# Designing a nanobody against a DUF86 domain-containing protein

The target was a DUF86 domain-containing protein, and its site consisted of helical surfaces and an adjoining loop.

Target sequence: MSEITDRDYLDHIREAVRRTVSYTEQMTYEEFLEDIKTQDAVVRNIEIIGEAIKNLSEELRNRYSEIQWKSMAGMRDKLIHHYFGVNFSIVWKVAKEELPEIIKLIEKIAEIEKKTG

Starting nanobody: EVQLVESGGGVVQPGGSLRLSCAASGFTSNRSLMYWYRQAAGIERELIASISSKGAARYVDSVKGRFTISRDNSENTMYLQMNSLRAEDTGLYYCARVELPSNPGGRSPYSVYEYWGQGTLVTVSS

Co-folded model of the target and the binder:
Amino acid sequence: MSEITDRDYLDHIREAVRRTVSYTEQMTYEEFLEDIKTQDAVVRNIEIIGEAIKNLSEELRNRYSEIQWKSMAGMRDKLIHHYFGVNFSIVWKVAKEELPEIIKLIEKIAEIEKKTG
Amino acid sequence: EVQLVESGGGVVQPGGSLRLSCAASGFTSNRSLMYWYRQAAGIERELIASISSKGAARYVDSVKGRFTISRDNSENTMYLQMNSLRAEDTGLYYCARVELPSNPGGRSPYSVYEYWGQGTLVTVSS
């Protein structure tokens, strides 16, 4: 009965990005490298974002096919080096450079989907 | 220099039709989302229709069945065919575009830019 909708997944993405920006806003990269709790929280939120994108309907993804959905869904894969574990320089770049741009796009799509049928 | 220019507004009687155009110039990509917004006096701008680069169109309930959005990527032009116009359709109609670069050239691959036209006035009056 209670089925998670595209709108719910878009909201999950929005909240996870908001949290990540908030966690890193007053922090330098050097501080981030020493803050294991923040590192874990940011990685978790990037995983939440990727999972939510994977669960967006094919219909929605086809409607906005100009967006690179597969690349966004695979953000966590960019963070992992099979030999050395998590690459925190890439985590930092995603958090500070990529997510702020992704949220602009997600907010626009969310507005369109909410206001139209 | 990038630019969006709306045209086609005017005065029309209730039940009449107008076709709005939004000419885009200076854009190097056709990976874009385009929209029409309208603003009545004293009211915030409201989204009325959107169209993706592949032509997927969406409408708010108040205009469904009366308005048709379309785009011609070869001419970089978006259209809004407005039929069965009503007094409540009166307002300033804005074209908007979100540009999604194919090759960001060292920027984030998700960088987007939003552009707006200056609007074209539609007046529906008896």

Numbering is sequential along each chain, not by an antibody scheme. All structures and outcomes here are computed predictions, unverified by experiment. Each variant was made from, and compared with, the best nanobody so far, called the reference.

## CDR1 and CDR2 around the target loop

With arginine 31 to isoleucine and leucine 33 to isoleucine in place, predicted binding was far weaker than for the starting design. In CDR1, Arg31 had hydrogen-bonded to the backbone of target Glu66, which isoleucine's side chain cannot do, and Leu33 had rested against target Tyr64 and Glu66. No reliable binding geometry emerged to explain the loss.

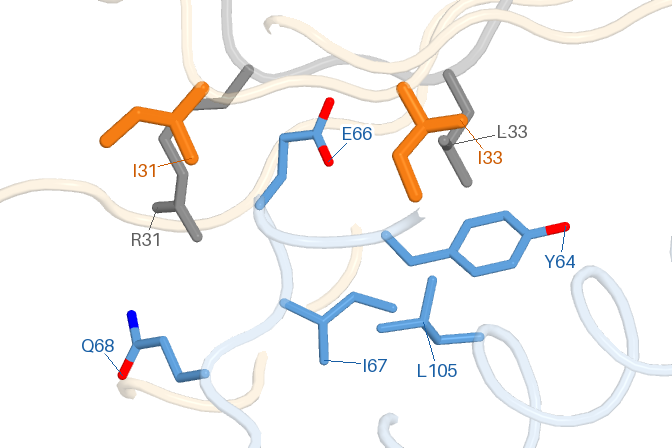
Isoleucines 31 and 33 near target Tyr64 and Glu66, with old side chains gray, new ones orange and target residues blue. Here and below, any dashes link polar atoms that lie close in one sampled model; the text goes by what most predictions agree on, which may be fewer bonds.

The complex bearing arginine 58 to glutamine and valine 98 to leucine was predicted to be tighter. In CDR2, Arg58 had formed a salt bridge with target Glu113 but sat near the positive target Arg63. Neutral glutamine hydrogen-bonded to target Tyr64, Glu113 and Thr116, plausibly relieving repulsion, while the longer Leu98 in CDR3 reached target Lys108. Either could have helped, and both entered the reference.

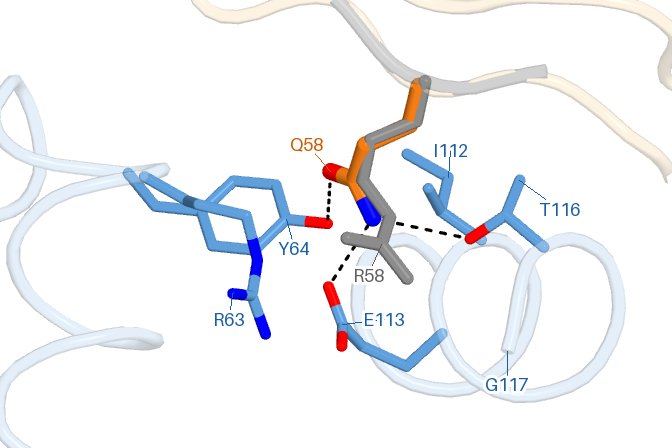
Arginine 58 to glutamine among target Arg63, Tyr64, Glu113 and Thr116.

## CDR3 and the helical surface

Predicted affinity was lower for serine 108 to histidine with valine 112 to tyrosine. His108 added a hydrogen bond to target Glu101, and Tyr112 kept valine's contacts with target Lys104 and Leu105. However, binder Tyr110 lost its hold on target Ser71 and Glu98, suggesting that the bulkier residues disturbed CDR3.

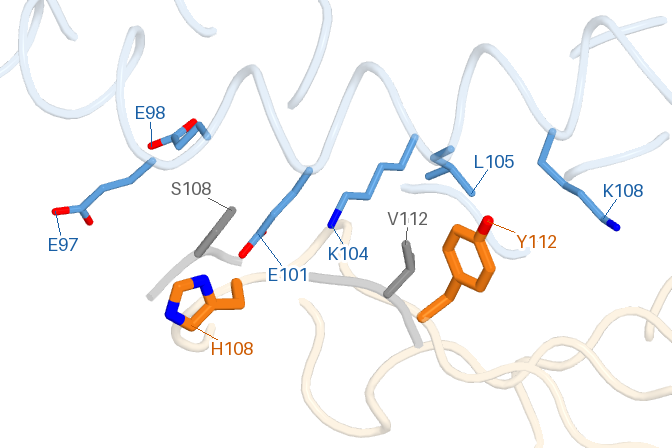
Histidine 108 and tyrosine 112 near target Glu101, Lys104 and Leu105.

Tyrosine 59 to arginine with serine 108 to lysine had essentially no computed effect on binding, and neither was kept. Position 59 in CDR2 only grazed target Thr116 with either residue. The new lysine gave up serine's contact with target Glu101 and formed no lasting salt bridge, despite the opposite charges.

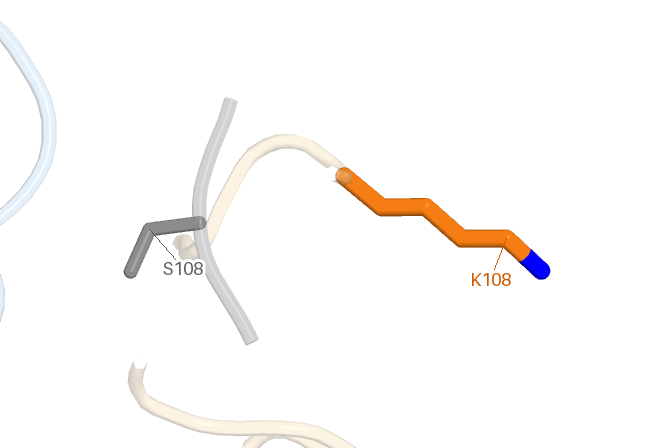
Serine 108 to lysine, with the old binder overlaid on the new pose.

## The edges of the target loop

When leucine 33 to arginine and proline 109 to asparagine were made, expected binding was comparable, so the reference stood. Arg33 formed a salt bridge with target Glu66, and Asn109 in CDR3 hydrogen-bonded to target Gln68. Losses elsewhere, including the bond from binder Gln58 to target Thr116, may have offset these gains.

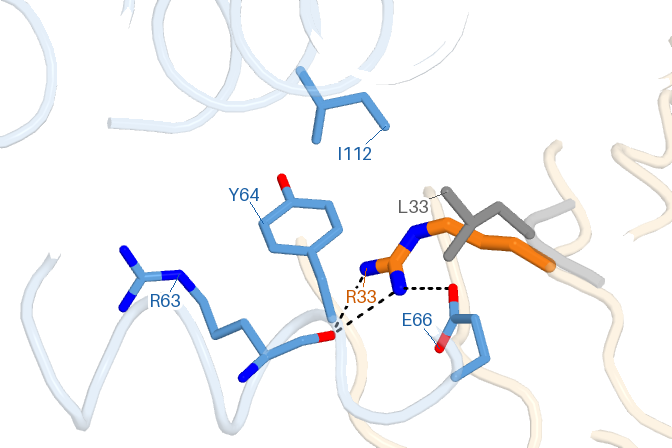
Leucine 33 to arginine beside target Arg63, Tyr64 and Glu66.

With serine 52 to arginine and glutamine 58 to tyrosine in CDR2, modelled binding was far weaker. The nanobody could not be placed with confidence, so explanations remained tentative. Arginine put a positive charge where serine had skirted target Arg63, and tyrosine may have been too bulky to reproduce glutamine's hydrogen bonds.

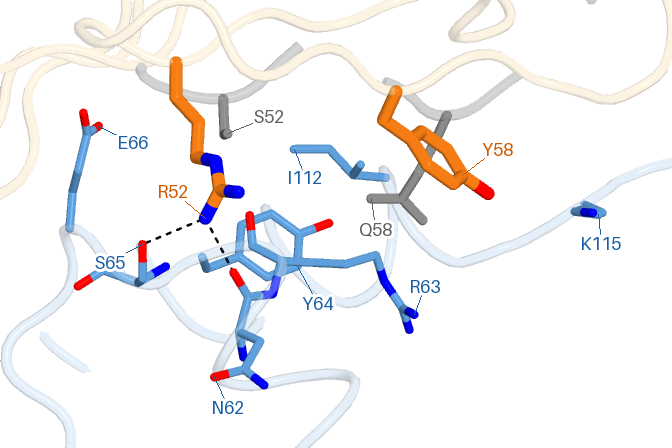
Arginine 52 and tyrosine 58 with target Arg63, Tyr64 and Glu66.

The complex carrying arginine 31 to isoleucine, serine 53 to tyrosine, alanine 56 to aspartate and asparagine 103 to serine was predicted to be looser. Ile31 touched target Glu66 without arginine's hydrogen bond, although Tyr53 gained a backbone bond to that residue. Asp56 scarcely reached target Arg63, and position 103 stayed clear of the target. No single mutation could be blamed.

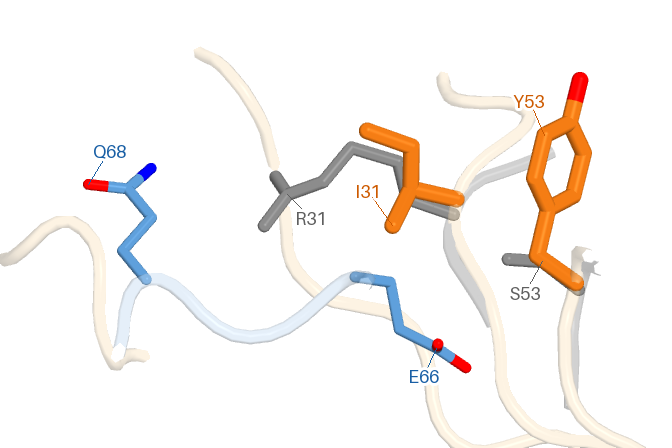
Isoleucine 31 and tyrosine 53 near target Glu66 and Gln68.

## Aromatic residues facing the helices

Predicted affinity was higher for tyrosine 35 to isoleucine, proline 104 to serine, glycine 105 to serine and tyrosine 113 to threonine together. In CDR1, Ile35 largely gave up tyrosine's packing against target Lys108 and Ile112, and the other three positions, in CDR3, made no stable contact before or after. Direct contacts therefore did not explain the gain. CDR3 may have settled differently, since binder Asn103 now hydrogen-bonded to target Gln68. All four mutations were carried forward.

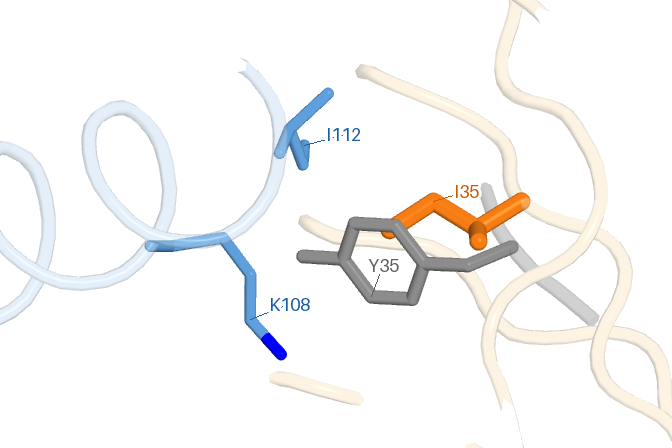
Tyrosine 35 to isoleucine opposite target Lys108 and Ile112.

Tyrosine 110 to phenylalanine with valine 112 to alanine had a favorable computed effect on binding. Tyrosine's hydrogen bonds to target Ser71 and Met72 disappeared, but phenylalanine nestled against target Gln68, Ser71, Met72, Glu101, Ile102 and Leu105. This partly hydrophobic patch may have suited a ring without a hydroxyl. Ala112 drew back from target Lys104 and Leu105, perhaps making room. The pair joined the reference.

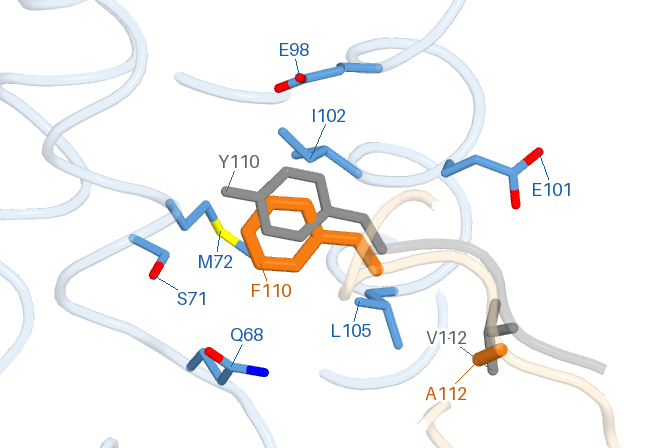
Phenylalanine 110 and alanine 112 by target Met72, Ile102 and Leu105.

## Between target Glu66 and the Met72 patch

When arginine 31 to isoleucine and serine 111 to glycine were made, expected binding was far poorer. Ile31 lost the bond to the backbone of target Glu66 and the contact with target Gln68. Gly111 retained little of serine's contact with target Glu101 and may have made CDR3 more flexible.

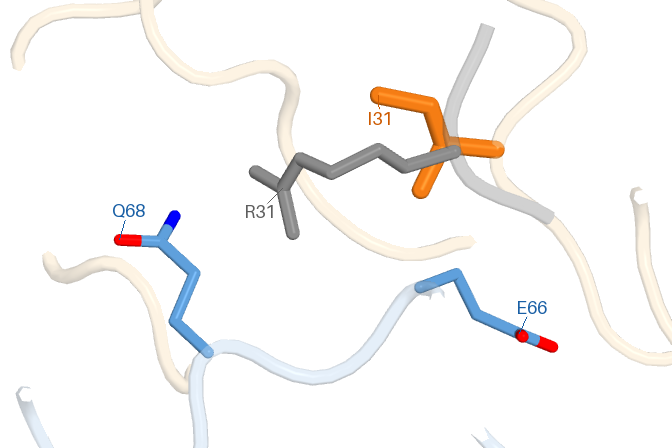
Arginine 31 to isoleucine beside target Glu66 and Gln68.

With arginine 31 to lysine and phenylalanine 110 to asparagine in place, predicted binding was weaker. Lysine kept the charge but only brushed target Glu66 and Gln68, suggesting that arginine's reach and hydrogen-bonding geometry mattered. The small, polar Asn110 bonded to the backbone of target Gln68 but no longer packed against target Ser71, Glu101 or Ile102.

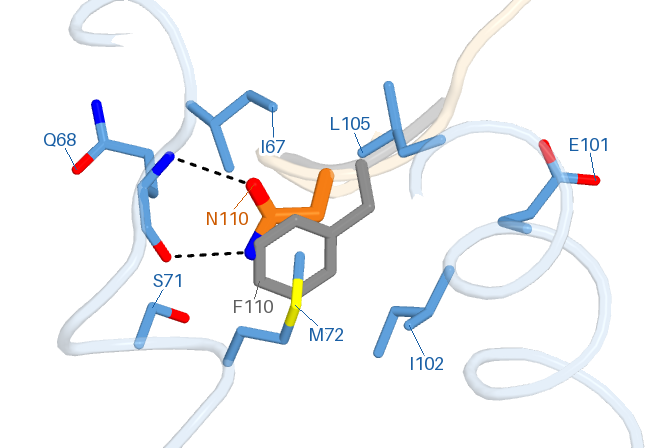
Phenylalanine 110 to asparagine among target Gln68, Met72 and Leu105.

The complex bearing leucine 33 to asparagine and isoleucine 35 to threonine was modelled as looser. Asn33 made backbone hydrogen bonds with target Arg63 and Glu66 but lost leucine's packing against the latter, while Thr35 had no stable partner. Binder Arg31 also lost packing, so greater polarity may have unsettled CDR1.

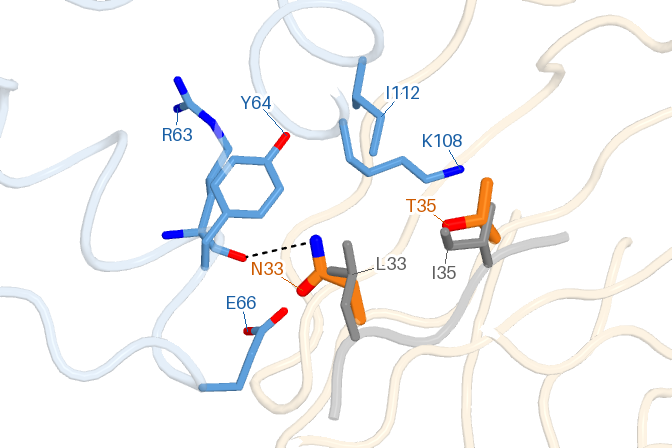
Asparagine 33 and threonine 35 with target Tyr64, Glu66 and Ile112.

Predicted affinity was far lower for arginine 31 to histidine, serine 52 to tyrosine, tyrosine 59 to leucine and phenylalanine 110 to serine together. His31 and Tyr52 lacked their predecessors' hydrogen bonds to target Glu66 and Ser65, respectively, while Leu59 remained peripheral. Ser110 left the hydrophobic patch, and the nanobody shifted, plausibly because both its loop and helix anchors were disrupted.

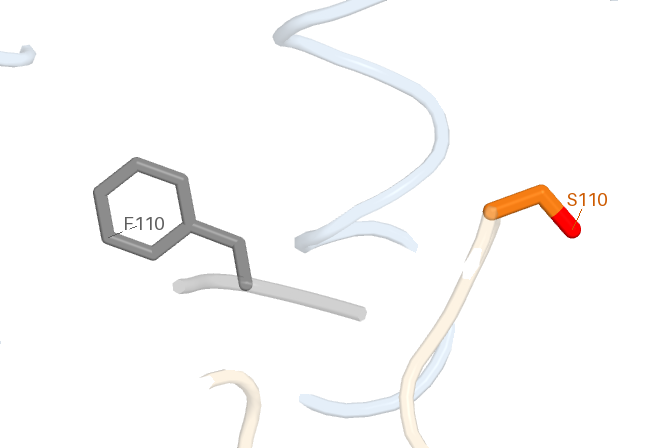
Phenylalanine 110 to serine, with the old binder overlaid on the new pose.

Leucine 33 to asparagine with asparagine 103 to serine had an unfavorable computed effect on binding. Asn33 hydrogen-bonded to target Glu66 but left target Tyr64, and the shorter Ser103 lost the bond to target Gln68. The new polar contacts apparently did not repay these losses.

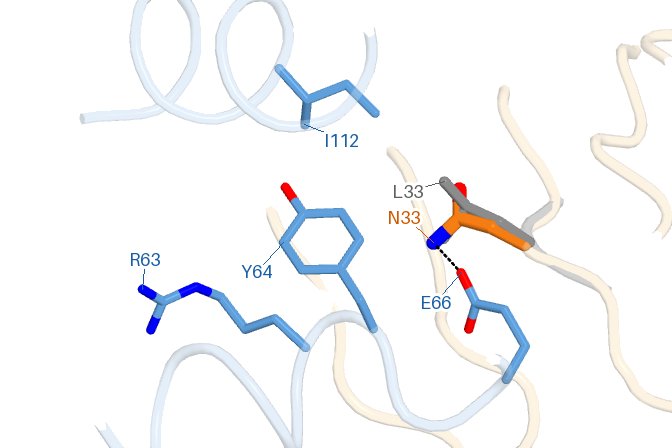
Leucine 33 to asparagine near target Tyr64 and Glu66.

## Around target Arg63 and across the site

When serine 32 to lysine and alanine 56 to glutamine were made, expected binding was poorer. Position 32 in CDR1 stayed at the fringe of target Glu66, while Gln56 in CDR2 gained a hydrogen bond to the backbone of target Arg63. Binder Lys54 lost its backbone bond with target Ser65, but the contacts gave no clear explanation.

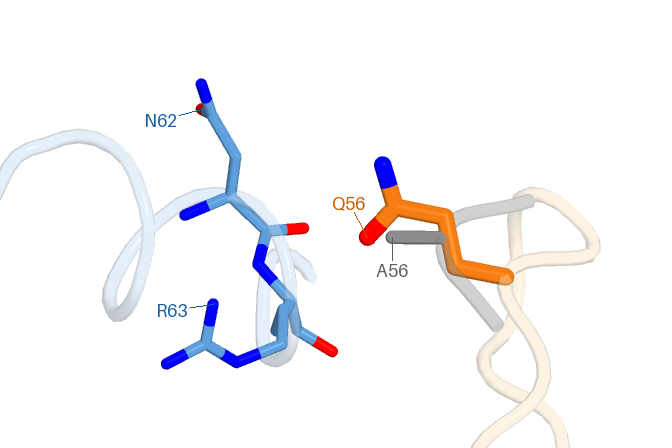
Alanine 56 to glutamine beside target Asn62 and Arg63.

With serine 53 to tyrosine, glutamine 58 to arginine, phenylalanine 110 to tyrosine and serine 111 to glycine in place, predicted binding was far weaker. Arg58 regained its salt bridge with target Glu113, along with its likely repulsion from target Arg63. Tyr110 packed less broadly than phenylalanine, Tyr53 lost the backbone bond with target Glu66, and Gly111 hardly met target Glu101. Their individual costs could not be separated.

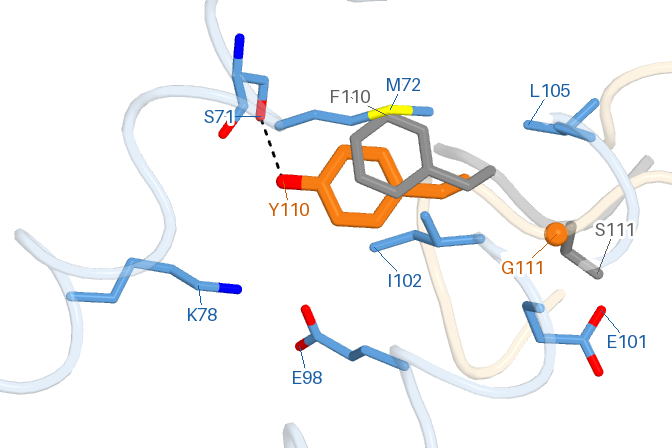
Tyrosine 110 and glycine 111 near target Ser71, Met72 and Glu101.

## The whole interface

The best design was the variant that introduced Phe110 and Ala112, and it was predicted to bind far better than the start. It also carried Ile35, Gln58, Leu98, Ser104, Ser105 and Thr113.

Final nanobody: EVQLVESGGGVVQPGGSLRLSCAASGFTSNRSLMIWYRQAAGIERELIASISSKGAAQYVDSVKGRFTISRDNSENTMYLQMNSLRAEDTGLYYCARLELPSNSSGRSPFSATEYWGQGTLVTVSS

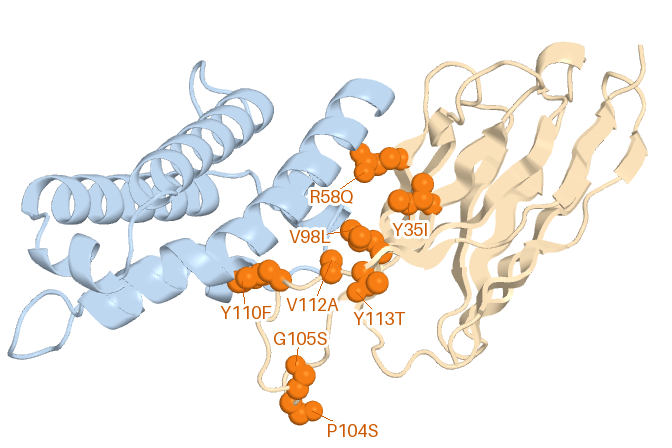
The final complex, with the target pale blue, the binder pale orange and side chains that differ from the start as orange spheres.

Because mutations always came in groups, the preferences at single positions remained inferences. At the target loop, the predictions favored arginine at binder position 31, reaching the backbone of target Glu66, and a side chain at 33 that covered both target Tyr64 and Glu66, as leucine and arginine did. Near target Arg63, they favored a neutral hydrogen-bonding residue at binder position 58. Over target Met72, Ile102 and Leu105, they favored a nonpolar aromatic ring at binder position 110, with serine at 111 and a small residue at 112. Binder Tyr37 and Glu114 made polar contacts with target Lys108 but were never varied.

The predictions argued against replacing binder Arg31, placing small polar residues at 33 or 110, and enlarging CDR2 positions 52, 53 and 56. An added hydrogen bond or salt bridge was no assurance of better predicted binding when existing contacts were lost in exchange.